Researcher: The target is the bacterial toxin CcdB: MQFTVYRSRGRNAAFPFVIDVTSDIIGEINRRIVIPLTPIERFSRIRPPERLNPILLLVDGKEYVLMTHETATVPVNALGTKFCDASAHRTLIKGALDFMLDGI

The starting design is an antibody Fv: VH: QVQLVQSGAEVKKPGASVKVSCKASGYTITDHGMNWMRQAPGQGLEWMGWIINNSDDTTYADKFQGRVTFTLDTSISTAYMELSRLRSDDTAVYYCARLGSSPISLDYWGQGTLVTVSS VL: DVVMTQSPLSLPVTLGQPASISCRSSQSLLAYSGKNLLHWYLQKPGQSPQLLIYLASNRASGVPDRFSGSGSGTDFTLKISRVEAEDVGVYYCMQTKKEPRTFGQGTKLEIK

Folding the sequences together gives this model.
Amino acid sequence: MQFTVYRSRGRNAAFPFVIDVTSDIIGEINRRIVIPLTPIERFSRIRPPERLNPILLLVDGKEYVLMTHETATVPVNALGTKFCDASAHRTLIKGALDFMLDGI
Amino acid sequence: QVQLVQSGAEVKKPGASVKVSCKASGYTITDHGMNWMRQAPGQGLEWMGWIINNSDDTTYADKFQGRVTFTLDTSISTAYMELSRLRSDDTAVYYCARLGSSPISLDYWGQGTLVTVSS
Amino acid sequence: DVVMTQSPLSLPVTLGQPASISCRSSQSLLAYSGKNLLHWYLQKPGQSPQLLIYLASNRASGVPDRFSGSGSGTDFTLKISRVEAEDVGVYYCMQTKKEPRTFGQGTKLEIK
């Protein structure tokens, strides 16, 4: 479901979570468009632009950088367990995607 | 109309276990972390931990690690807190509360369950 | 653990007068995003706690505008501009930046 955060499958992922941004219009497709999330602590001293890579506060009380430039498609069965609903962040996430695709 | 309804009061002897239920309605229970707190008589609130989705996504405050277990039964939209090896100082009102995602805070609380531990 | 210290612990107030409650944390509650992970709850006599203020300064749904929150980092304040009889109870601050999540000791507001 759009704006659901899933755990990445595998123990060593550089991205502990991904967020599903697949539109509801897409219907029954066996792949999801996902954006990785990286803990803020792992983000180096030099950060990408804040409009491209905004910070999301998740339900665990921790902050994650939206790695919009690492957006990819994955099979539905490659998604781990649901971690939370992040639909409250929809405007921020859509803004990052719009910035990446259109520059505005 | 989010609502959390907890099981009734319990009286236990030292060394026993207690299992408190928290039935959620008005939302999908796996969409929000369920937090557990307690409040000893005349005292403040103490956070015990939380569970998201299932038993693999649990966090226990260090004080309760090894004695408390949180579980979910999603088929009946119910969270459980089980506290073992009870002591007299475990006498308290136990609360479940939902962690909201906007806001990220405890936005809905159950009515509380009094657990009394006495010999 | 992050220690939350409230003052005063007992607050007798005359009806219609302002009230102010302080909450101090042993560590900064300011997140990288600029949000303060500090919340205020009211526990009325015989009831479970209810959310008043989230993220230091935002009123929860249904909370009267006589309640306001302010502060940042380690020092936070809850204010009631004009105390009403229904405001009686124990006020708690709670932090959600670090685990374990911790509450202040509580401030008991009473009408004198």

How does it sit on the target?

Modeller: Every structure and binding outcome here is computed, not measured. HC and LC mark the binder's heavy and light chains, each numbered sequentially; residues without a chain label are the target's.

HC D31 forms a salt bridge with K82, and HC D57 another with R7. HC N53 hydrogen-bonds to the K82 backbone, and HC I52 rests against F83. Along another stretch, HC I104 meets L57 and L58, LC L37 meets L57, HC L99 meets V59, and HC W50 meets D60, while LC R101 hydrogen-bonds to the V59 backbone. LC A31, LC Y32 and LC S33 gather around E63.

Researcher: LC A31 lies against E63. Does LC A31->T bring about stronger predicted binding than the start?

Modeller: Yes, stronger binding is predicted, and this design becomes the reference, the one we build on. Threonine keeps the contact and adds a hydrogen bond to E63, whose carboxylate probably welcomes a hydroxyl. Elsewhere, HC D31 gains contact with D85, and HC I104 leaves L58.

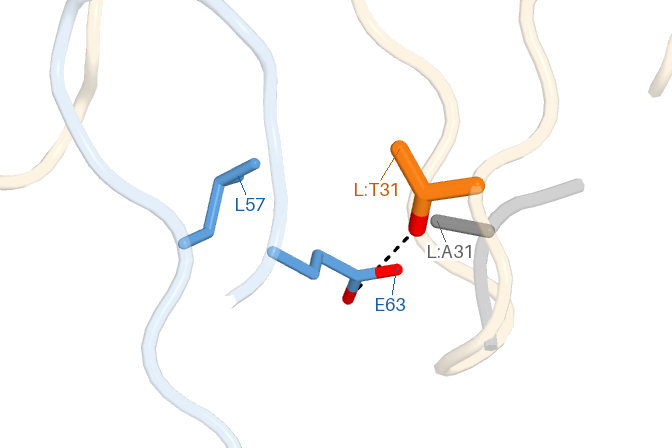
LC A31->T near L57 and E63, with the old side chain gray, the new one orange and target residues blue. Throughout, dashed lines are the polar contacts of just the one model drawn; the text counts only contacts that most of the models share.

Researcher: HC D57 pairs with R7 and touches F83. I'm deciding whether to order HC D57->N. Is it expected to bind better or worse?

Modeller: Neither, it's predicted to be about the same, so the reference stays. Asparagine still touches F83 and hydrogen-bonds to R7 and the K82 backbone, which may make up for the lost salt bridge.

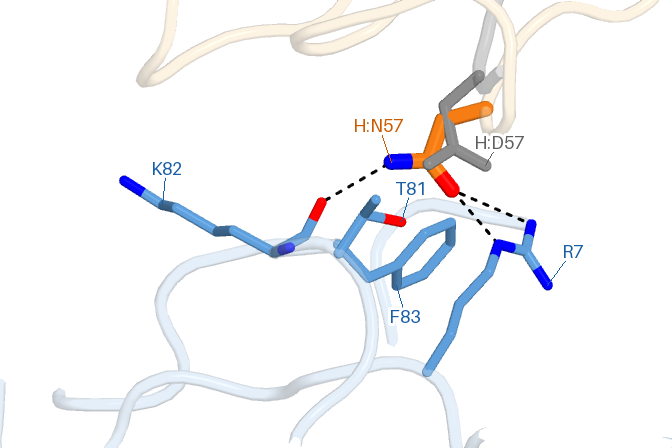
HC D57->N with target R7, T81, K82 and F83.

Researcher: LC T96 only grazes G61. Does LC T96->I enhance modelled binding?

Modeller: No, modelled binding is essentially unaltered, and threonine stays. Isoleucine is just as marginal against G61, so the position seems too peripheral for this swap to matter.

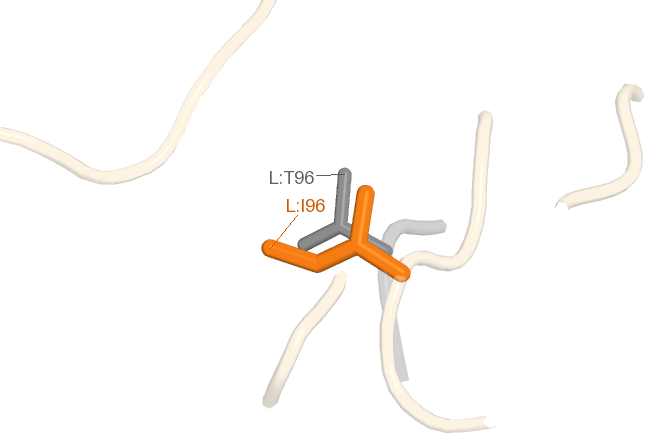
LC T96->I, with no target residue near enough to draw.

Researcher: LC R101 hydrogen-bonds to the V59 backbone. Does LC R101->D strengthen predicted binding?

Modeller: No, predicted binding weakens sharply, and we keep arginine. This design has no reliable placement on the target, so its contacts are unknown. Aspartate cannot donate a hydrogen bond as arginine does, and it might also repel nearby D60.

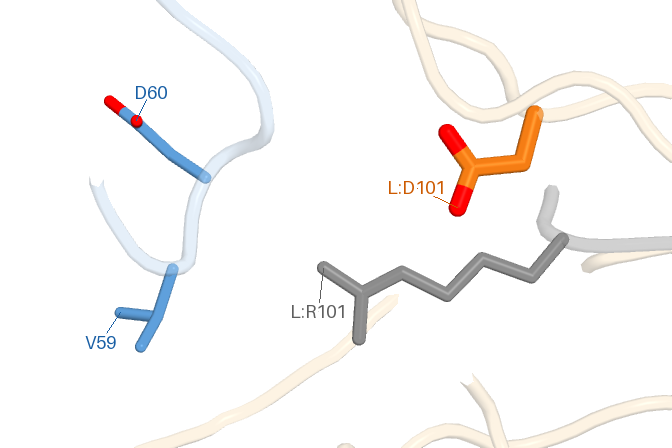
LC R101->D with target V59 and D60.

Researcher: HC I52 touches F83, HC S102 grazes A88, and LC T31 bonds to E63. Should a design with HC I52->A, HC S102->G and LC T31->A bind better or worse?

Modeller: Far worse; computed binding drops steeply, and none is kept. No dependable bound arrangement emerges. The design undoes the earlier threonine gain, trims a hydrophobic side chain and may loosen a loop, but I can't apportion the loss.

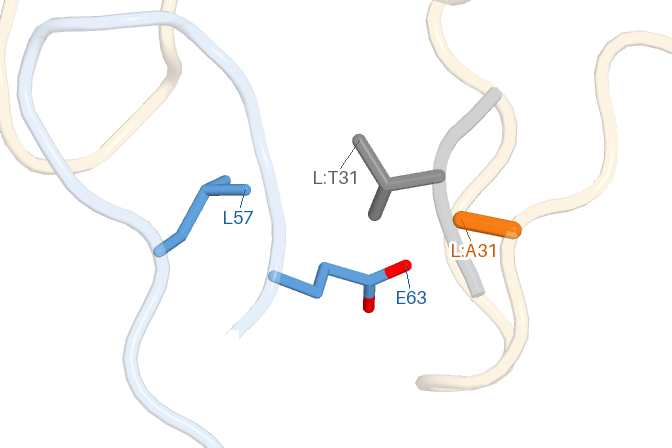
LC T31->A with target L57 and E63.

Researcher: LC S33 hydrogen-bonds to E63 through both backbone and side chain. Does LC S33->N enhance predicted binding?

Modeller: No, it reduces predicted binding, so serine stays. Asparagine keeps the backbone bond and touches I55, but the side-chain bond to E63 goes, as does HC D31's contact with D85. A short hydroxyl probably fits this carboxylate better than a longer amide.

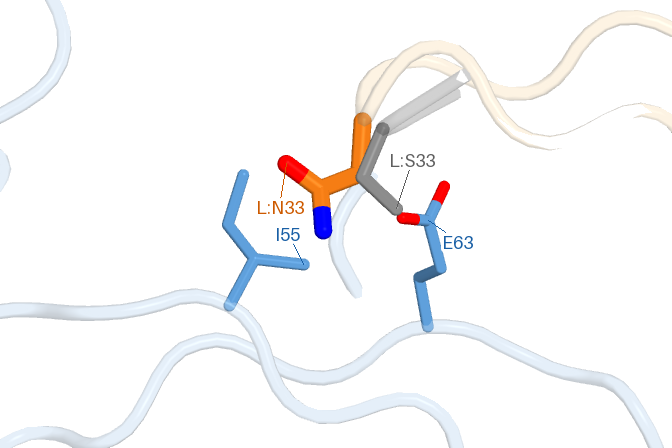
LC S33->N with target I55 and E63.

Researcher: HC I52 and HC D57 touch F83, the latter also pairing with R7. LC Y32 rests on I40, its backbone bonded to E63. Do HC I52->L, HC D57->I and LC Y32->D together give stronger modelled binding?

Modeller: No, modelled binding weakens, and the reference stands. The F83 contacts and the backbone bond survive, but the R7 salt bridge and I40 contact disappear, and LC D32 puts negative charge beside E63. HC W50 and LC R101 also lose their contacts with V59. Any of these could contribute.

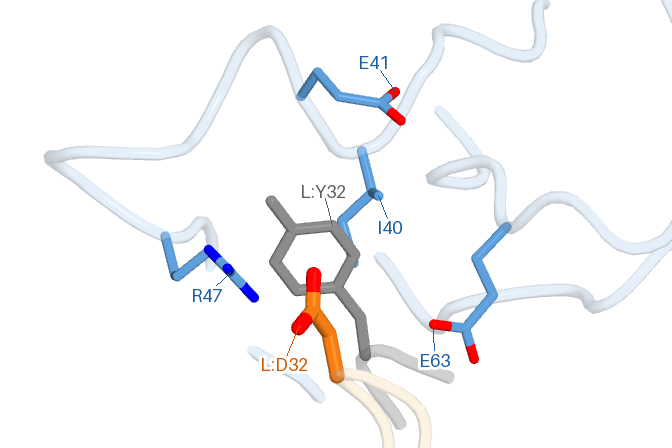
LC Y32->D with target I40, E41, R47 and E63.

Researcher: HC N53 bonds to the K82 backbone. If I order HC N53->Q, should I expect better or worse binding?

Modeller: Worse; predicted binding drops, so asparagine remains. Glutamine keeps that bond and even adds packing against K82, so the contacts don't explain the loss. Its extra flexibility may carry a cost.

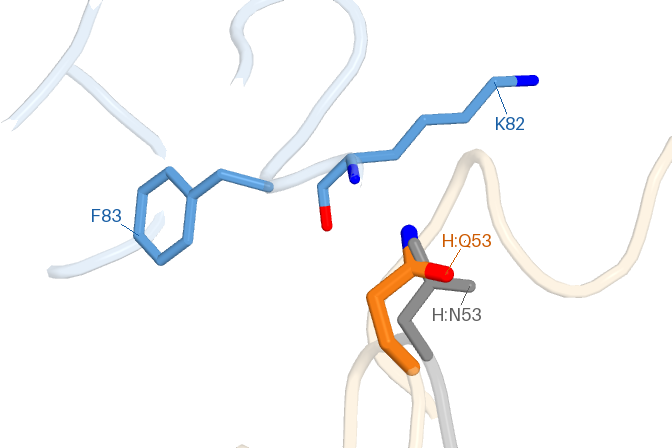
HC N53->Q with target K82 and F83.

Researcher: HC S55 has no consistent contact with the target. Does HC S55->E enhance computed binding?

Modeller: Yes, it enhances computed binding and joins the reference. Glutamate reaches T81, while neighboring HC D56 now lies against R7 and hydrogen-bonds to T81. The benefit may come from seating this loop more closely, since the new charge forms no salt bridge.

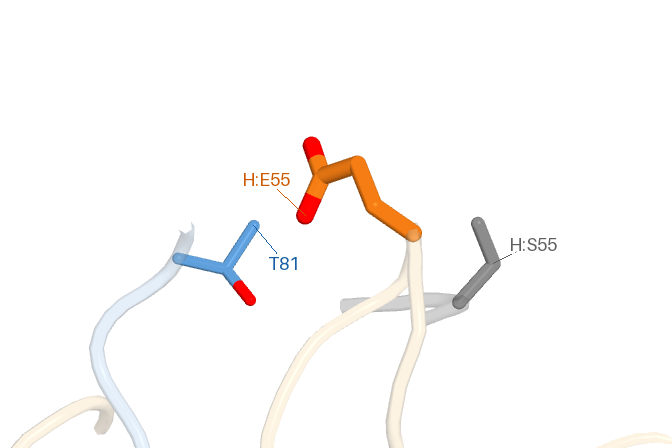
HC S55->E with target T81.

Researcher: HC L99 sits against V59. Does HC L99->I bring about stronger predicted binding than the reference?

Modeller: Yes, stronger binding is predicted, and we carry it forward. Isoleucine also sits against V59, and HC T30 now touches and hydrogen-bonds to K82. Branching nearer the backbone may subtly shift how the heavy chain settles, though the local contact alone doesn't explain the gain.

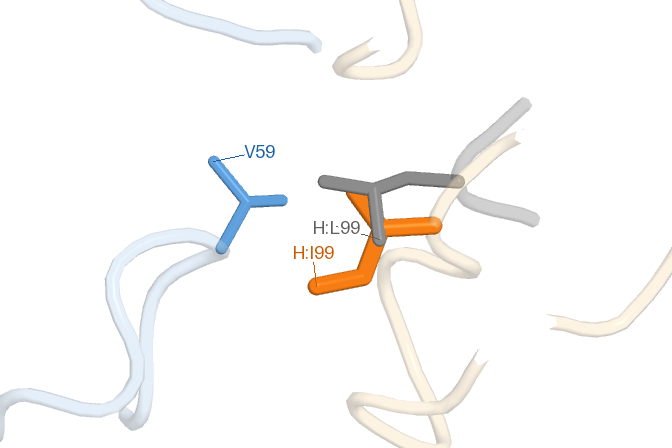
HC L99->I with target V59.

Researcher: HC I104 rests on L57. Is HC I104->P expected to bind better or worse?

Modeller: Neither, the prediction is about the same, and isoleucine stays. Proline touches L57 and G61, HC P103 now meets L58 and V59, and LC S33 meets I55. The loop seems to tolerate another arrangement without profiting from the added contacts.

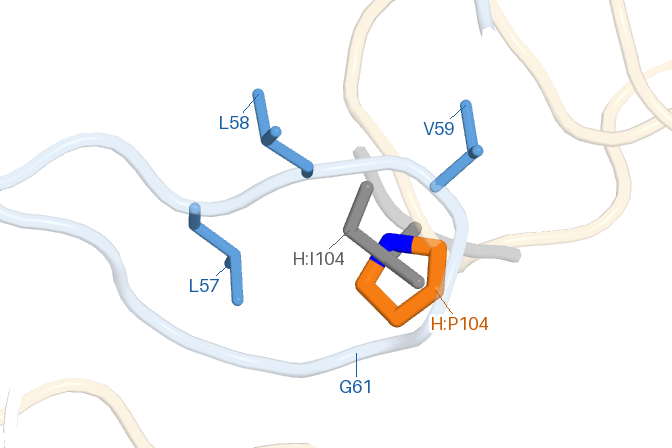
HC I104->P with target L57, L58, V59 and G61.

Researcher: HC S102 just brushes A88. Does HC S102->Y enhance modelled binding?

Modeller: No, modelled binding is about unchanged, so it isn't adopted. Tyrosine finds no lasting partner, although LC S33 again meets I55. The ring probably remains largely in solvent.

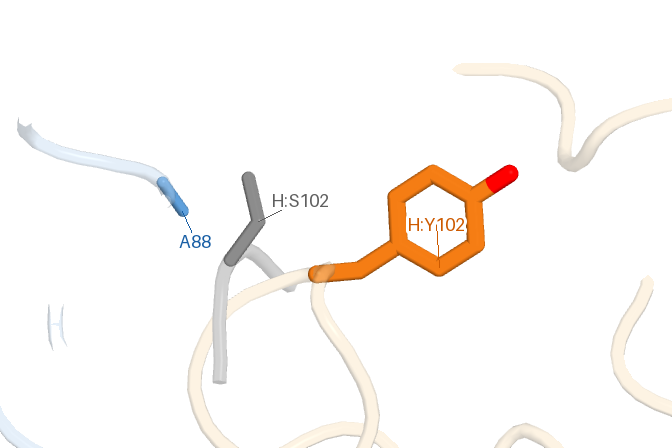
HC S102->Y with target A88.

Researcher: LC Y32 lies on I40 and bonds to E63 through its backbone. Does LC Y32->W strengthen predicted binding?

Modeller: No; predicted binding roughly matches the reference, which keeps tyrosine. Tryptophan preserves both interactions and reaches R47 and I55. HC S101 also bonds to the D85 backbone, and HC I104 regains L58. Tyrosine may already supply what this patch needs from an aromatic ring.

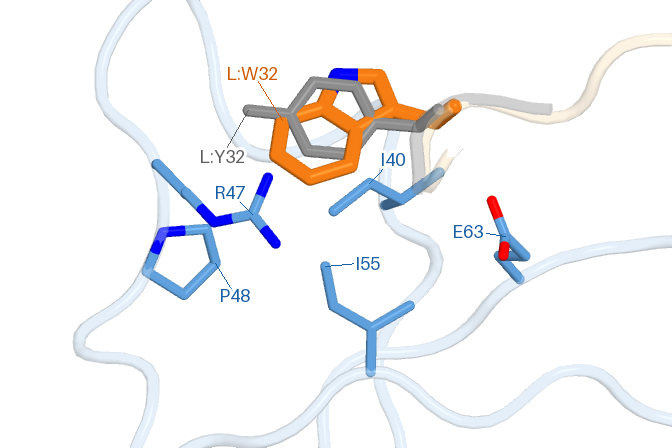
LC Y32->W with target I40, R47, P48, I55 and E63.

Researcher: HC I52 touches F83, HC D57 touches F83 and pairs with R7, and LC T31 bonds to E63. I'm considering HC I52->L, HC D57->R and LC T31->R together. Is predicted binding better or worse?

Modeller: Much worse; predicted binding drops heavily, and none is retained. LC R31 forms salt bridges with E41 and E63, HC L52 still touches F83, and HC D56 pairs with R7. However, HC R57 loses R7 and F83 and sits near positively charged K62. HC N53 loses its K82 bond, and the packing of HC T30 on K82 and HC W50 on V59 goes too. Charge reversal plausibly unsettles the heavy chain, but no mutation is isolated here.

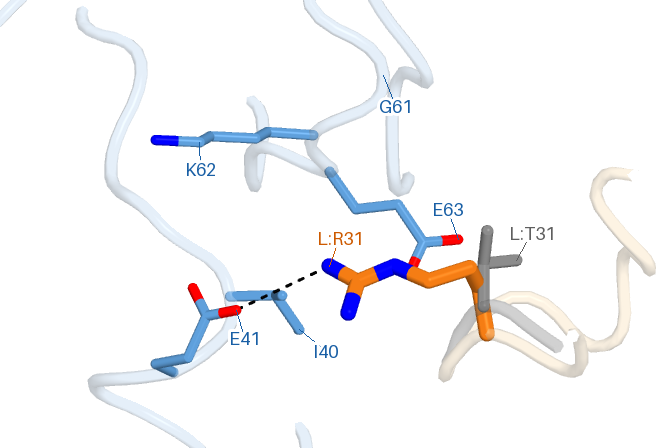
LC T31->R with target I40, E41, G61, K62 and E63.

Researcher: HC T30 bonds to K82, HC D56 touches R7 and bonds to T81, and HC S102 skims A88. Does combining HC T30->A, HC D56->N and HC S102->W enhance computed binding?

Modeller: No, it reduces computed binding, and the reference holds. HC W102 lies against L57, A88 and H89, but HC A30 and HC N56 make no persistent contact. The lost polar interactions may outweigh the added packing.

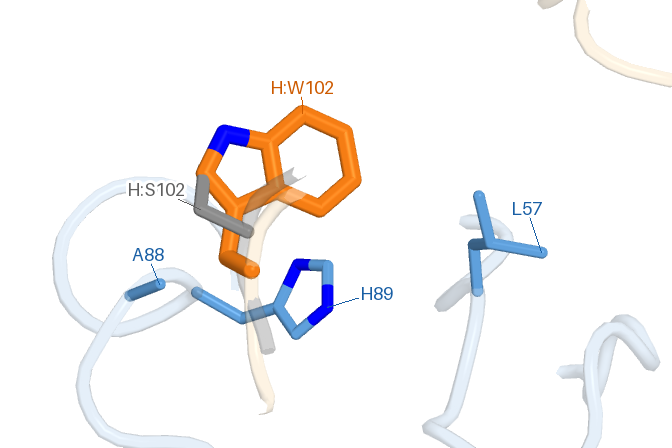
HC S102->W with target L57, A88 and H89.

Researcher: HC D56 touches R7 and bonds to T81, while HC G100 and HC P103 have no regular target partner. Do HC D56->E, HC G100->S and HC P103->T bring about stronger predicted binding?

Modeller: Yes, stronger binding is predicted, and all three enter the reference. HC E56 keeps both contacts and adds a salt bridge with R7. HC S100 grazes V59, HC T103 remains unengaged, and HC I99 loses its V59 contact. Glutamate's longer reach is a plausible explanation, but the other two mutations could matter through loop shape.

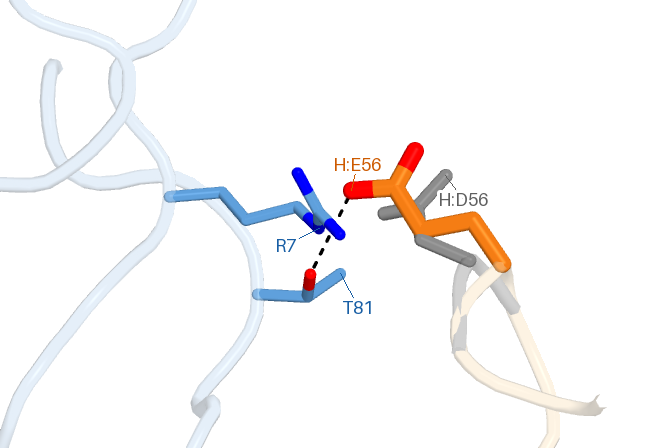
HC D56->E with target R7 and T81.

Researcher: HC E55 rests against T81. Should I expect HC E55->K to bind better or worse?

Modeller: Neither, it's modelled as about the same, so glutamate stays. Lysine scarcely reaches T81, while HC N53 gains contact there. That tolerance suggests negative charge isn't essential at this position.

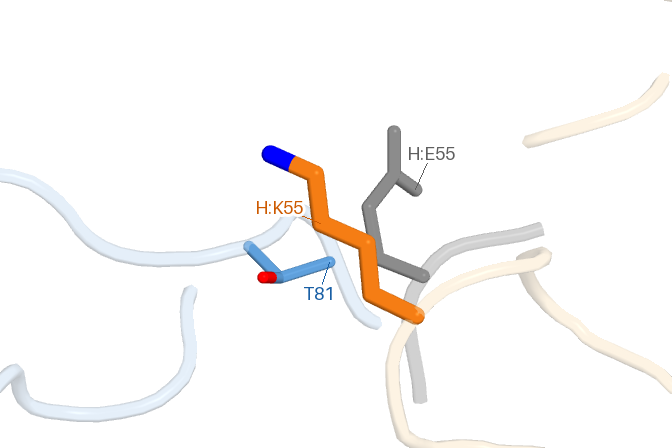
HC E55->K with target T81.

Researcher: Which design ranks highest overall?

Modeller: The one carrying LC A31->T, HC S55->E, HC D56->E, HC L99->I, HC G100->S and HC P103->T. It is predicted to bind far better than the start, with a confidently modelled interface. Its sequence is: VH: QVQLVQSGAEVKKPGASVKVSCKASGYTITDHGMNWMRQAPGQGLEWMGWIINNEEDTTYADKFQGRVTFTLDTSISTAYMELSRLRSDDTAVYYCARISSSTISLDYWGQGTLVTVSS VL: DVVMTQSPLSLPVTLGQPASISCRSSQSLLTYSGKNLLHWYLQKPGQSPQLLIYLASNRASGVPDRFSGSGSGTDFTLKISRVEAEDVGVYYCMQTKKEPRTFGQGTKLEIK

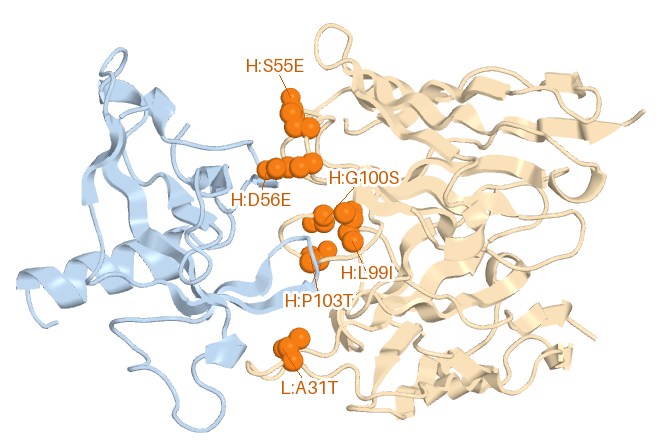
The whole final complex, with the target pale blue, the binder pale orange and side chains that differ from the start as orange spheres.

Researcher: What does this target want from a binder?

Modeller: The predictions favor well-matched polar groups on either side of a hydrophobic middle. Around R7, T81 and K82, they favor acids and hydrogen-bonding residues: HC E56 and HC D57 pair with R7, HC E55 meets T81, and HC T30, HC D31 and HC N53 engage K82. Asparagine is tolerated at HC 57, as is lysine at HC 55.

Nonpolar side chains cover the target's hydrophobic residues, with HC I52 on F83, and HC W50, HC I104 and LC L37 along L57 to G61. Isoleucine is preferred to leucine at HC 99, and LC R101 supplies a donor to the V59 backbone. Around E63, the predictions favor small hydroxyl residues at LC 31 and LC 33, flanking an aromatic ring that rests on I40.

They disfavor aspartate at LC 101, asparagine at LC 33 and glutamine at HC 53. Placing an acid beside E63 or a base beside K62 also looks risky, though that evidence comes from combined mutations. Larger rings at HC 102 or LC 32 bring no predicted gain as single mutations, so preserving the polar network appears more useful than adding bulk.